The binder covered a largely nonpolar surface of the target, where a proline-containing loop ran beside a patch of helical side chains, with charged residues around the rim. The target was the nucleic acid/nucleotide deaminase of a polymorphic toxin system from Actinocrispum wychmicini, possibly a single domain of it, and the binder was a 67-residue minibinder.

Target sequence: MSASITNSHGDSYPPQAAGLVENLPQRVTPSAQERTVGVTRIGDRVLPPIMSGYDPVFSELACRRLAAIGIDPAMLKSHVEVKLAALMIDTGQTQATVAINYTPCGFEVRRFAPDTCHRVLDDMLPPGYTLTVYGTTQDNAPFEWTYGRRNG

Starting binder sequence: QRPEYAFINVEVFDSETGKLVYQDTINALADPKLERKARAFVRRVKRRLGIEDSEDYTVEVTIFRLN

Modelled complex:
Amino acid sequence: MSASITNSHGDSYPPQAAGLVENLPQRVTPSAQERTVGVTRIGDRVLPPIMSGYDPVFSELACRRLAAIGIDPAMLKSHVEVKLAALMIDTGQTQATVAINYTPCGFEVRRFAPDTCHRVLDDMLPPGYTLTVYGTTQDNAPFEWTYGRRNG
Amino acid sequence: QRPEYAFINVEVFDSETGKLVYQDTINALADPKLERKARAFVRRVKRRLGIEDSEDYTVEVTIFRLN
Repeated sequence: MSASITNSHGDSYPPQAAGLVENLPQRVTPSAQERTVGVTRIGDRVLPPIMSGYDPVFSELACRRLAAIGIDPAMLKSHVEVKLAALMIDTGQTQATVAINYTPCGFEVRRFAPDTCHRVLDDMLPPGYTLTVYGTTQDNAPFEWTYGRRNG
Repeated sequence: QRPEYAFINVEVFDSETGKLVYQDTINALADPKLERKARAFVRRVKRRLGIEDSEDYTVEVTIFRLN
């Protein structure tokens, strides 16, 4: 049985995201200029929300990590999941979960999208690092995906 | 040692309803200038939204250190 929880905006998330989704804004509507917001748990700590968009500290960390694996950082350096992955690597945090008010880019989009979060995160994270993303789909279904290479 | 990071989160609420109407977070190194950076960030958000002297909105700032 697939269970879900629903936050105050009516958006459905996996039950495992309880405690993370209550303060998320409504699901991003791409045409409405809305930002993706991610609420992250590392260990027993919940971080302040990470917003999509350029951030000179985390986007530059992301830029360096993406360049190291041969990926053009122009678009992805501003994405919540990529900024979080870069932070994890730089601080040695091997496990994190994040709930976002969307889905990772590349998951619901057309085939022509080359460098997307869904494709890049597995390569970006070093062995032993995992990032679980909880989200909500355009059909109001809970989304869950765990990124990372299994040989830690 | 790796640098110590901090988050500065600004939330703007409608004073009448209590509803969150805007938020933003910037990241910084946790150095002695952190509180000054937070005040500057609050001023930028207020200016961007045009609410510098408005009582219609309540602005809260949180600094979180990620040791």

All structures and binding outcomes described here were predicted by a model, and none was measured. Each mutant was made from the best design so far and compared with it, and mutations were carried forward only where stated.

The predicted result of F to R at position 7 was a setback. In the binder's first strand, F7 had rested against target L47, P48, I50 and F58. With arginine, the binder could not be placed reliably, probably because a charged group was a poor substitute for a ring among these nonpolar residues.

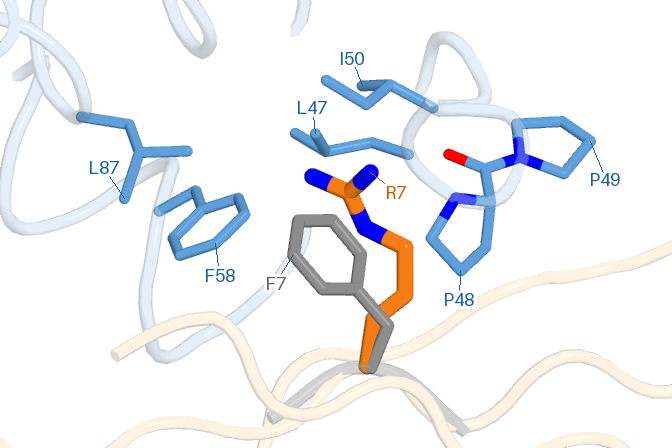
F to R at position 7, overlaid on the earlier design's pose near target L47, P48, I50 and F58, with the old side chain gray, the new one orange and target residues blue. Throughout, dashed lines are the polar contacts of just the one model drawn; only those that persist from model to model count as bonds in the text.

Given N to M at position 9, the mutant was expected to bind about as well as the best design so far. N9, also in the first strand, had only grazed target P48 and P49. Methionine settled against P49, but that added contact was apparently too little to matter.

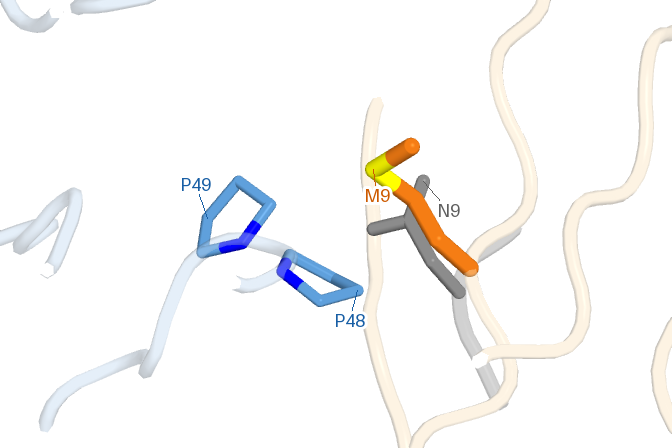
N to M at position 9, with target P48 and P49.

When the binder took on Y to K at position 5, its predicted engagement with the target was impaired. This first-strand tyrosine had lain against target V57, F58, L61, L87, D90 and T91 and hydrogen-bonded to D90. The mutant had no dependable bound arrangement, suggesting that any attraction between lysine and D90 could not replace the ring's broad coverage of the helices.

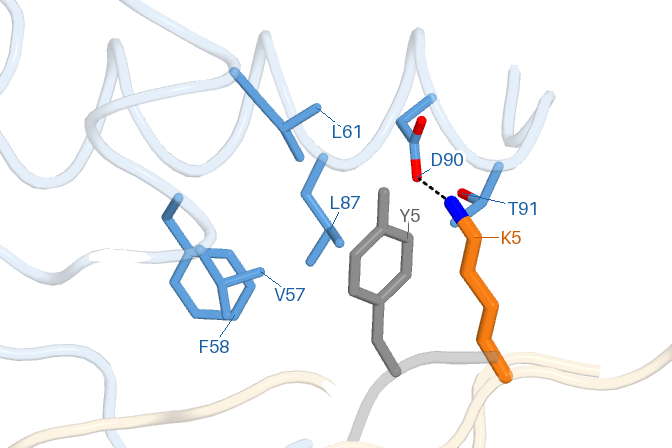
Y to K at position 5, with target V57, F58, L87 and D90.

For R to Q at position 2, the predicted call was no real difference. From a binder loop, R2 had leaned on target D90 and T91 and hydrogen-bonded to the T91 backbone. Glutamine only brushed them, so those rim contacts seemed to contribute little.

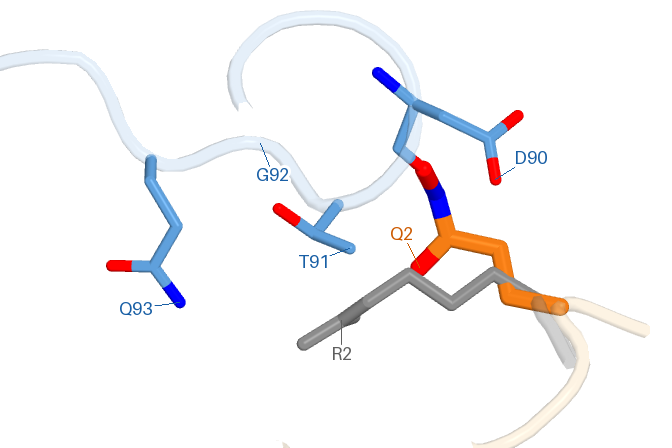
R to Q at position 2, with target D90 and T91.

The change of D to R at position 24 left the modelled hold neither tighter nor looser. It replaced a second-strand salt bridge to target R35 with two neighboring positive charges. Backbone hydrogen bonds from binder N27 to target D55 and binder R65 to target R45 also disappeared, as did the contact of binder F64 with R45. The contacts did not explain why this was tolerated.

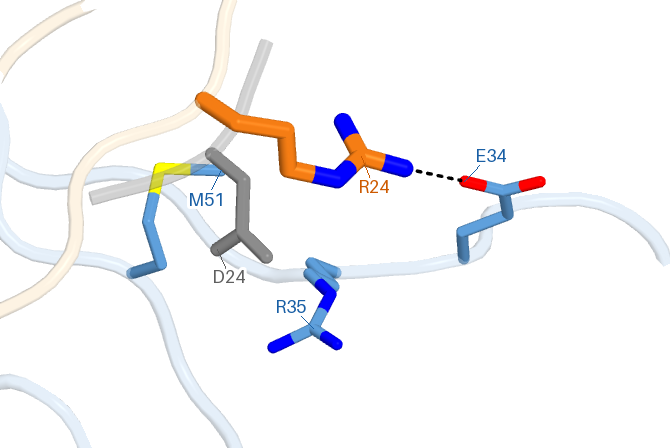
D to R at position 24, with target E34, R35 and M51.

The predicted result of N to W at position 9 was an improvement. Where asparagine had hardly reached the target loop, tryptophan lay against both P48 and P49. Aromatic faces stack well on proline rings, which may explain why the indole helped when methionine, engaging only P49, had not. W9 was carried forward.

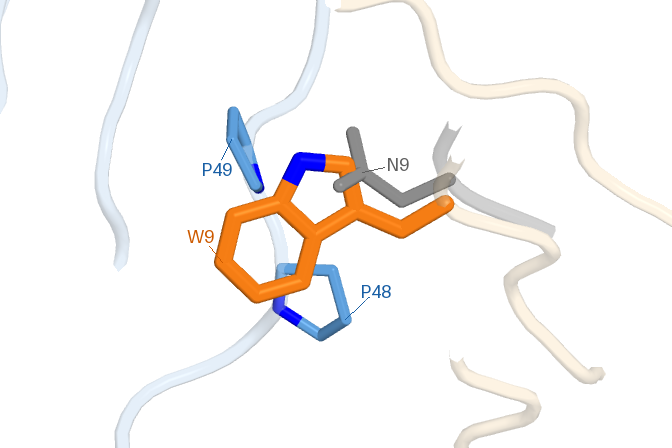
N to W at position 9, with target P48 and P49.

Given L to A at position 66, the mutant was expected to fall far short of the best design so far in binding. L66, in the binder's C-terminal loop, had nestled against target L87. Alanine made a backbone hydrogen bond to target R45 but lost L87, its methyl group presumably too short to reach.

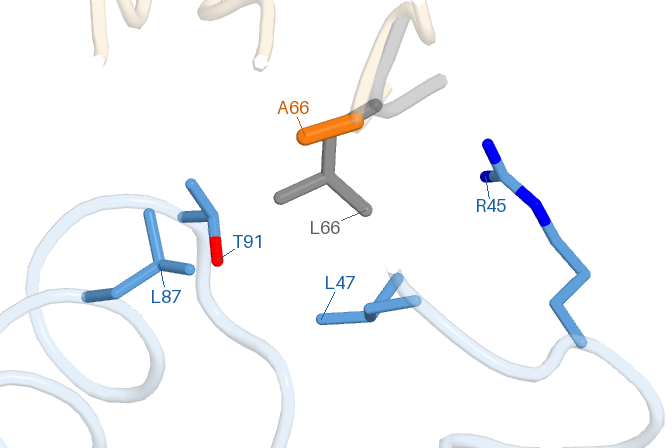
L to A at position 66, with target R45, L47 and L87.

When the binder took on R to E at position 2, its predicted engagement was preserved. In the W9 design, R2 had touched target T91 and hydrogen-bonded to the backbone of target D90. Glutamate made no lasting contact, again suggesting that this loop side chain was dispensable.

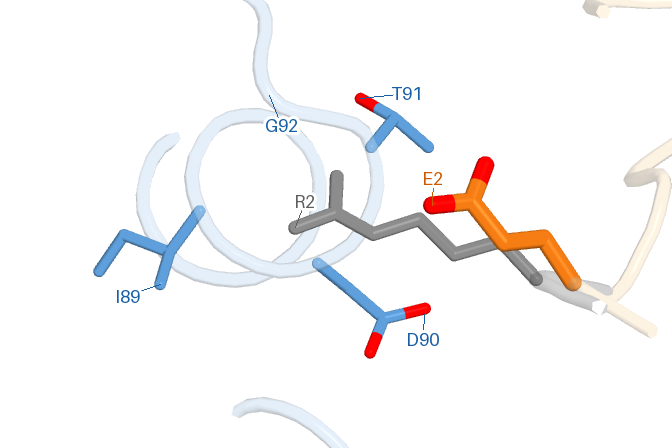
R to E at position 2, with target D90 and T91.

For Q to Y at position 23, the predicted call was far better. In the binder's second strand, glutamine had only skimmed target N23, P25, P49 and M51. Tyrosine fitted against target N23, V37 and P49 and hydrogen-bonded to the N23 backbone. Elsewhere, binder L20 met target N23, while binder N27 lost a hydrogen bond to target D55. The ring probably filled an underused, partly nonpolar site, and Y23 was carried forward.

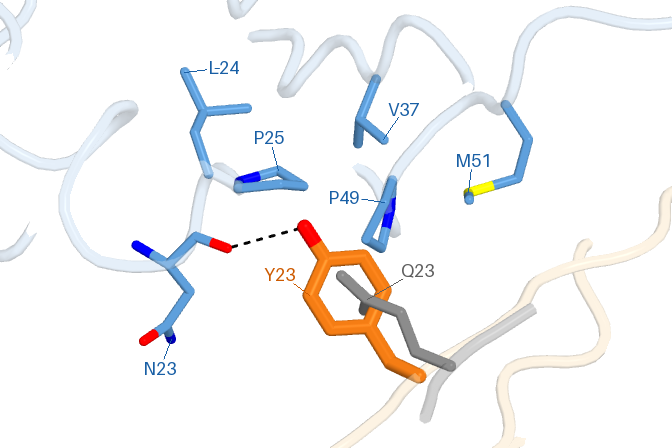
Q to Y at position 23, with target N23, V37, P49 and M51.

The change of L to D at position 66 made the modelled hold far looser. Leucine had covered target L87, whereas the aspartate mutant could not be positioned with any certainty. A short, charged side chain was likely a poor partner for that greasy surface.

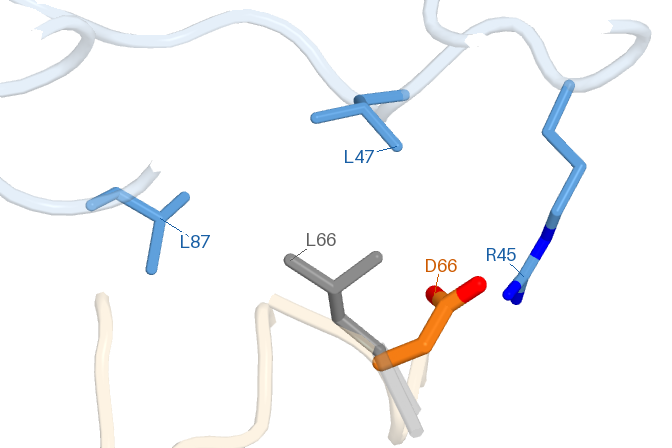
L to D at position 66, overlaid on the earlier design's pose near target R45, L47 and L87.

The predicted result of N to L at position 27 was an improvement. This second-strand asparagine had sat against target D55 and F58. Leucine contacted target V57 and F58 and made a backbone hydrogen bond to D55, its nonpolar side chain plausibly suiting the helix better. Binder F7 also gained target L87 and binder I26 gained D55, while binder Y5 lost F58 and binder L20 lost target N23. L27 was carried forward.

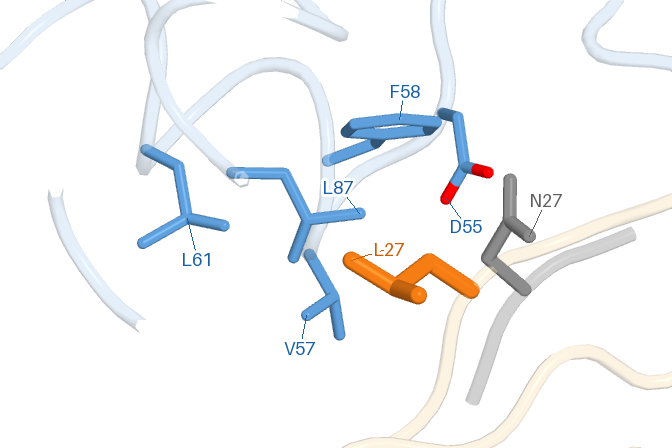
N to L at position 27, with target D55, V57 and F58.

Given L to I at position 27, the mutant was expected to bind less well than the best design so far. Isoleucine kept the backbone bond to target D55 and the contacts with V57 and F58, and even added target L87. The contacts therefore did not explain the loss, though branching nearer the backbone may have made the fit less comfortable.

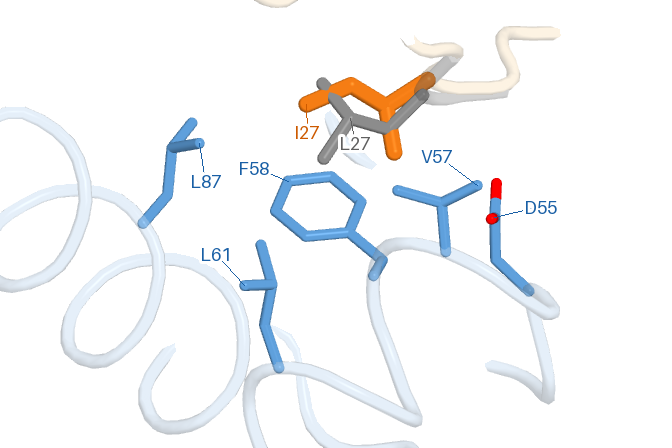
L to I at position 27, with target D55, V57, F58 and L87.

When the binder took on Y to H at position 23, its predicted engagement was maintained. Histidine lost the hydrogen bond to the backbone of target N23 but still covered target V37, P49 and M51. A smaller flat ring appeared sufficient.

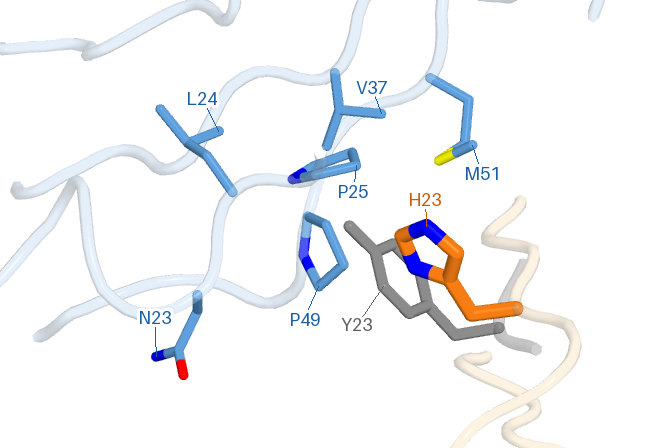
Y to H at position 23, with target N23, V37, P49 and M51.

For I to F at position 26, the predicted call was no appreciable difference. In the second strand, I26 had pressed against target D55, which phenylalanine scarcely reached. New contacts from binder L20 to target N23 and binder T25 to target P49 brought no evident net benefit.

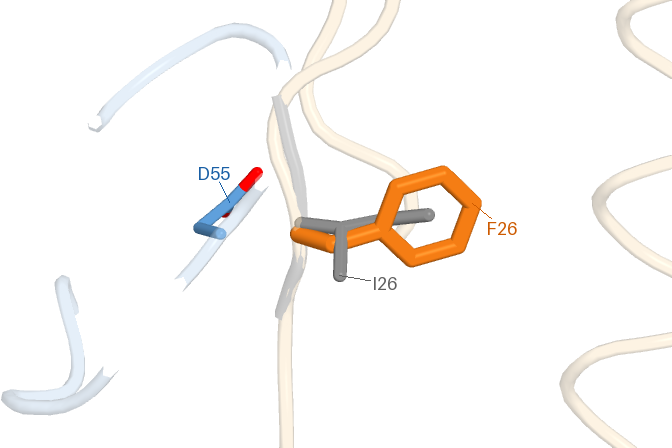
I to F at position 26, with target D55.

The change of Y to F at position 23 left the modelled hold about the same. Lacking the hydroxyl, phenylalanine gave up the bond to target N23, but it kept target V37, P49 and M51 and added P25. Together with histidine, this pointed to the ring as the main source of tyrosine's benefit.

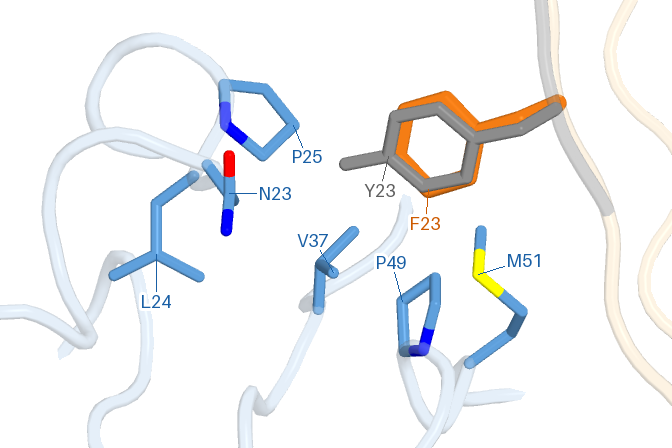
Y to F at position 23, with target P25, V37, P49 and M51.

The predicted result of L to R at position 66 was a large setback. Leucine had by then been touching target L47 and L87, with a backbone hydrogen bond to target R45. Arginine traded these for a hydrogen bond to target Q93, and binder Y23 lost its bond to target N23. As with alanine and aspartate, lost nonpolar contact was the likely cause.

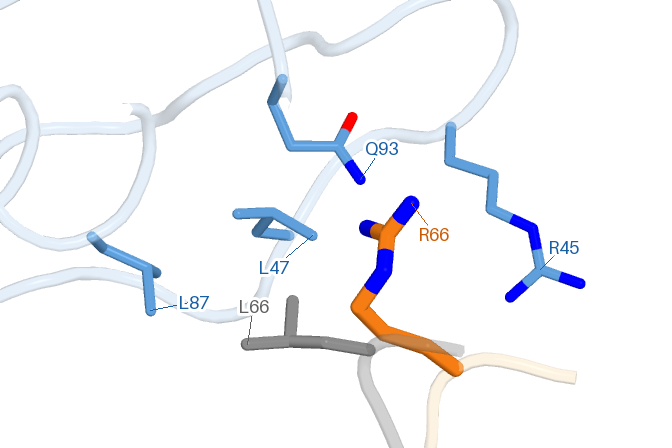
L to R at position 66, with target R45, L47, L87 and Q93.

Given R to V at position 65, the mutant was expected to roughly equal the best design so far in binding. Both residues made the same backbone hydrogen bond from the third strand to target R45, which probably explained why the side chain mattered so little.

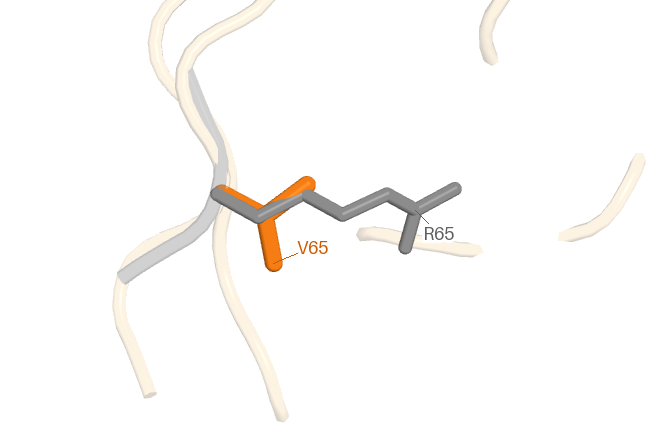
R to V at position 65, with no target residue near enough to draw.

When the binder took on P to A at position 3, its predicted engagement was essentially unchanged. The loop proline had only glanced off target D90, and alanine made similarly faint contact with target D90 and T91, consistent with a peripheral position.

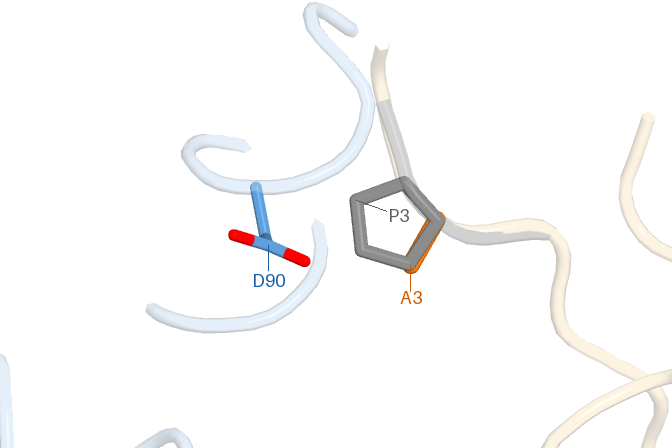
P to A at position 3, with target D90.

The best design overall combined N to W at position 9, Q to Y at position 23 and N to L at position 27. It was predicted to bind far better than the starting design, and its interface was modelled with confidence.

Final binder sequence: QRPEYAFIWVEVFDSETGKLVYYDTILALADPKLERKARAFVRRVKRRLGIEDSEDYTVEVTIFRLN

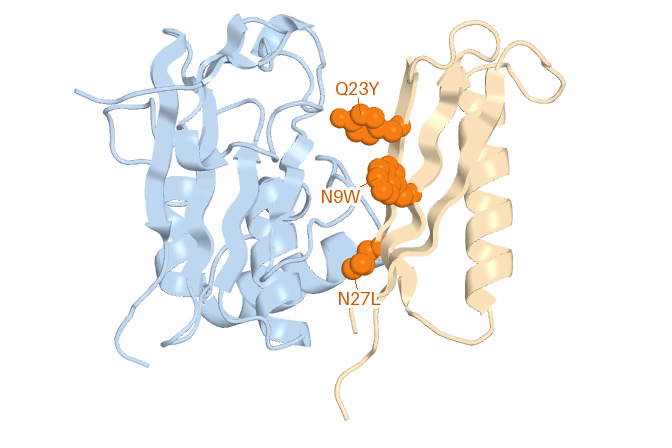
The whole final complex, with the target pale blue, the binder pale orange and the side chains that differ from the start as orange spheres.

The predictions favored a binder that laid aromatic rings and leucines across the target's nonpolar surface. Binder Y5 covered target V57, L87, D90 and T91, while binder F7 bridged the target's L47 to I50 loop and its helices. Position 9 did best with a broad ring over target P48 and P49. Position 23 wanted a ring against target V37, P49 and M51, with Y, H and F serving about equally. Leucine was preferred at position 27, against target V57 and F58, and at position 66, against target L47 and L87, where every replacement tried was very costly. Binder T25 and F64 also contacted the target loop but were never varied.

The substitutions to avoid, by these predictions, were positive charges at positions 5 and 7, small or charged residues at 66, and isoleucine or the original asparagine at 27. Binder positions 2, 3, 24, 26 and 65 tolerated the mutations tried, even when a salt bridge or hydrogen bond was lost, so close nonpolar fit appeared to count for more than polar contacts at the rim.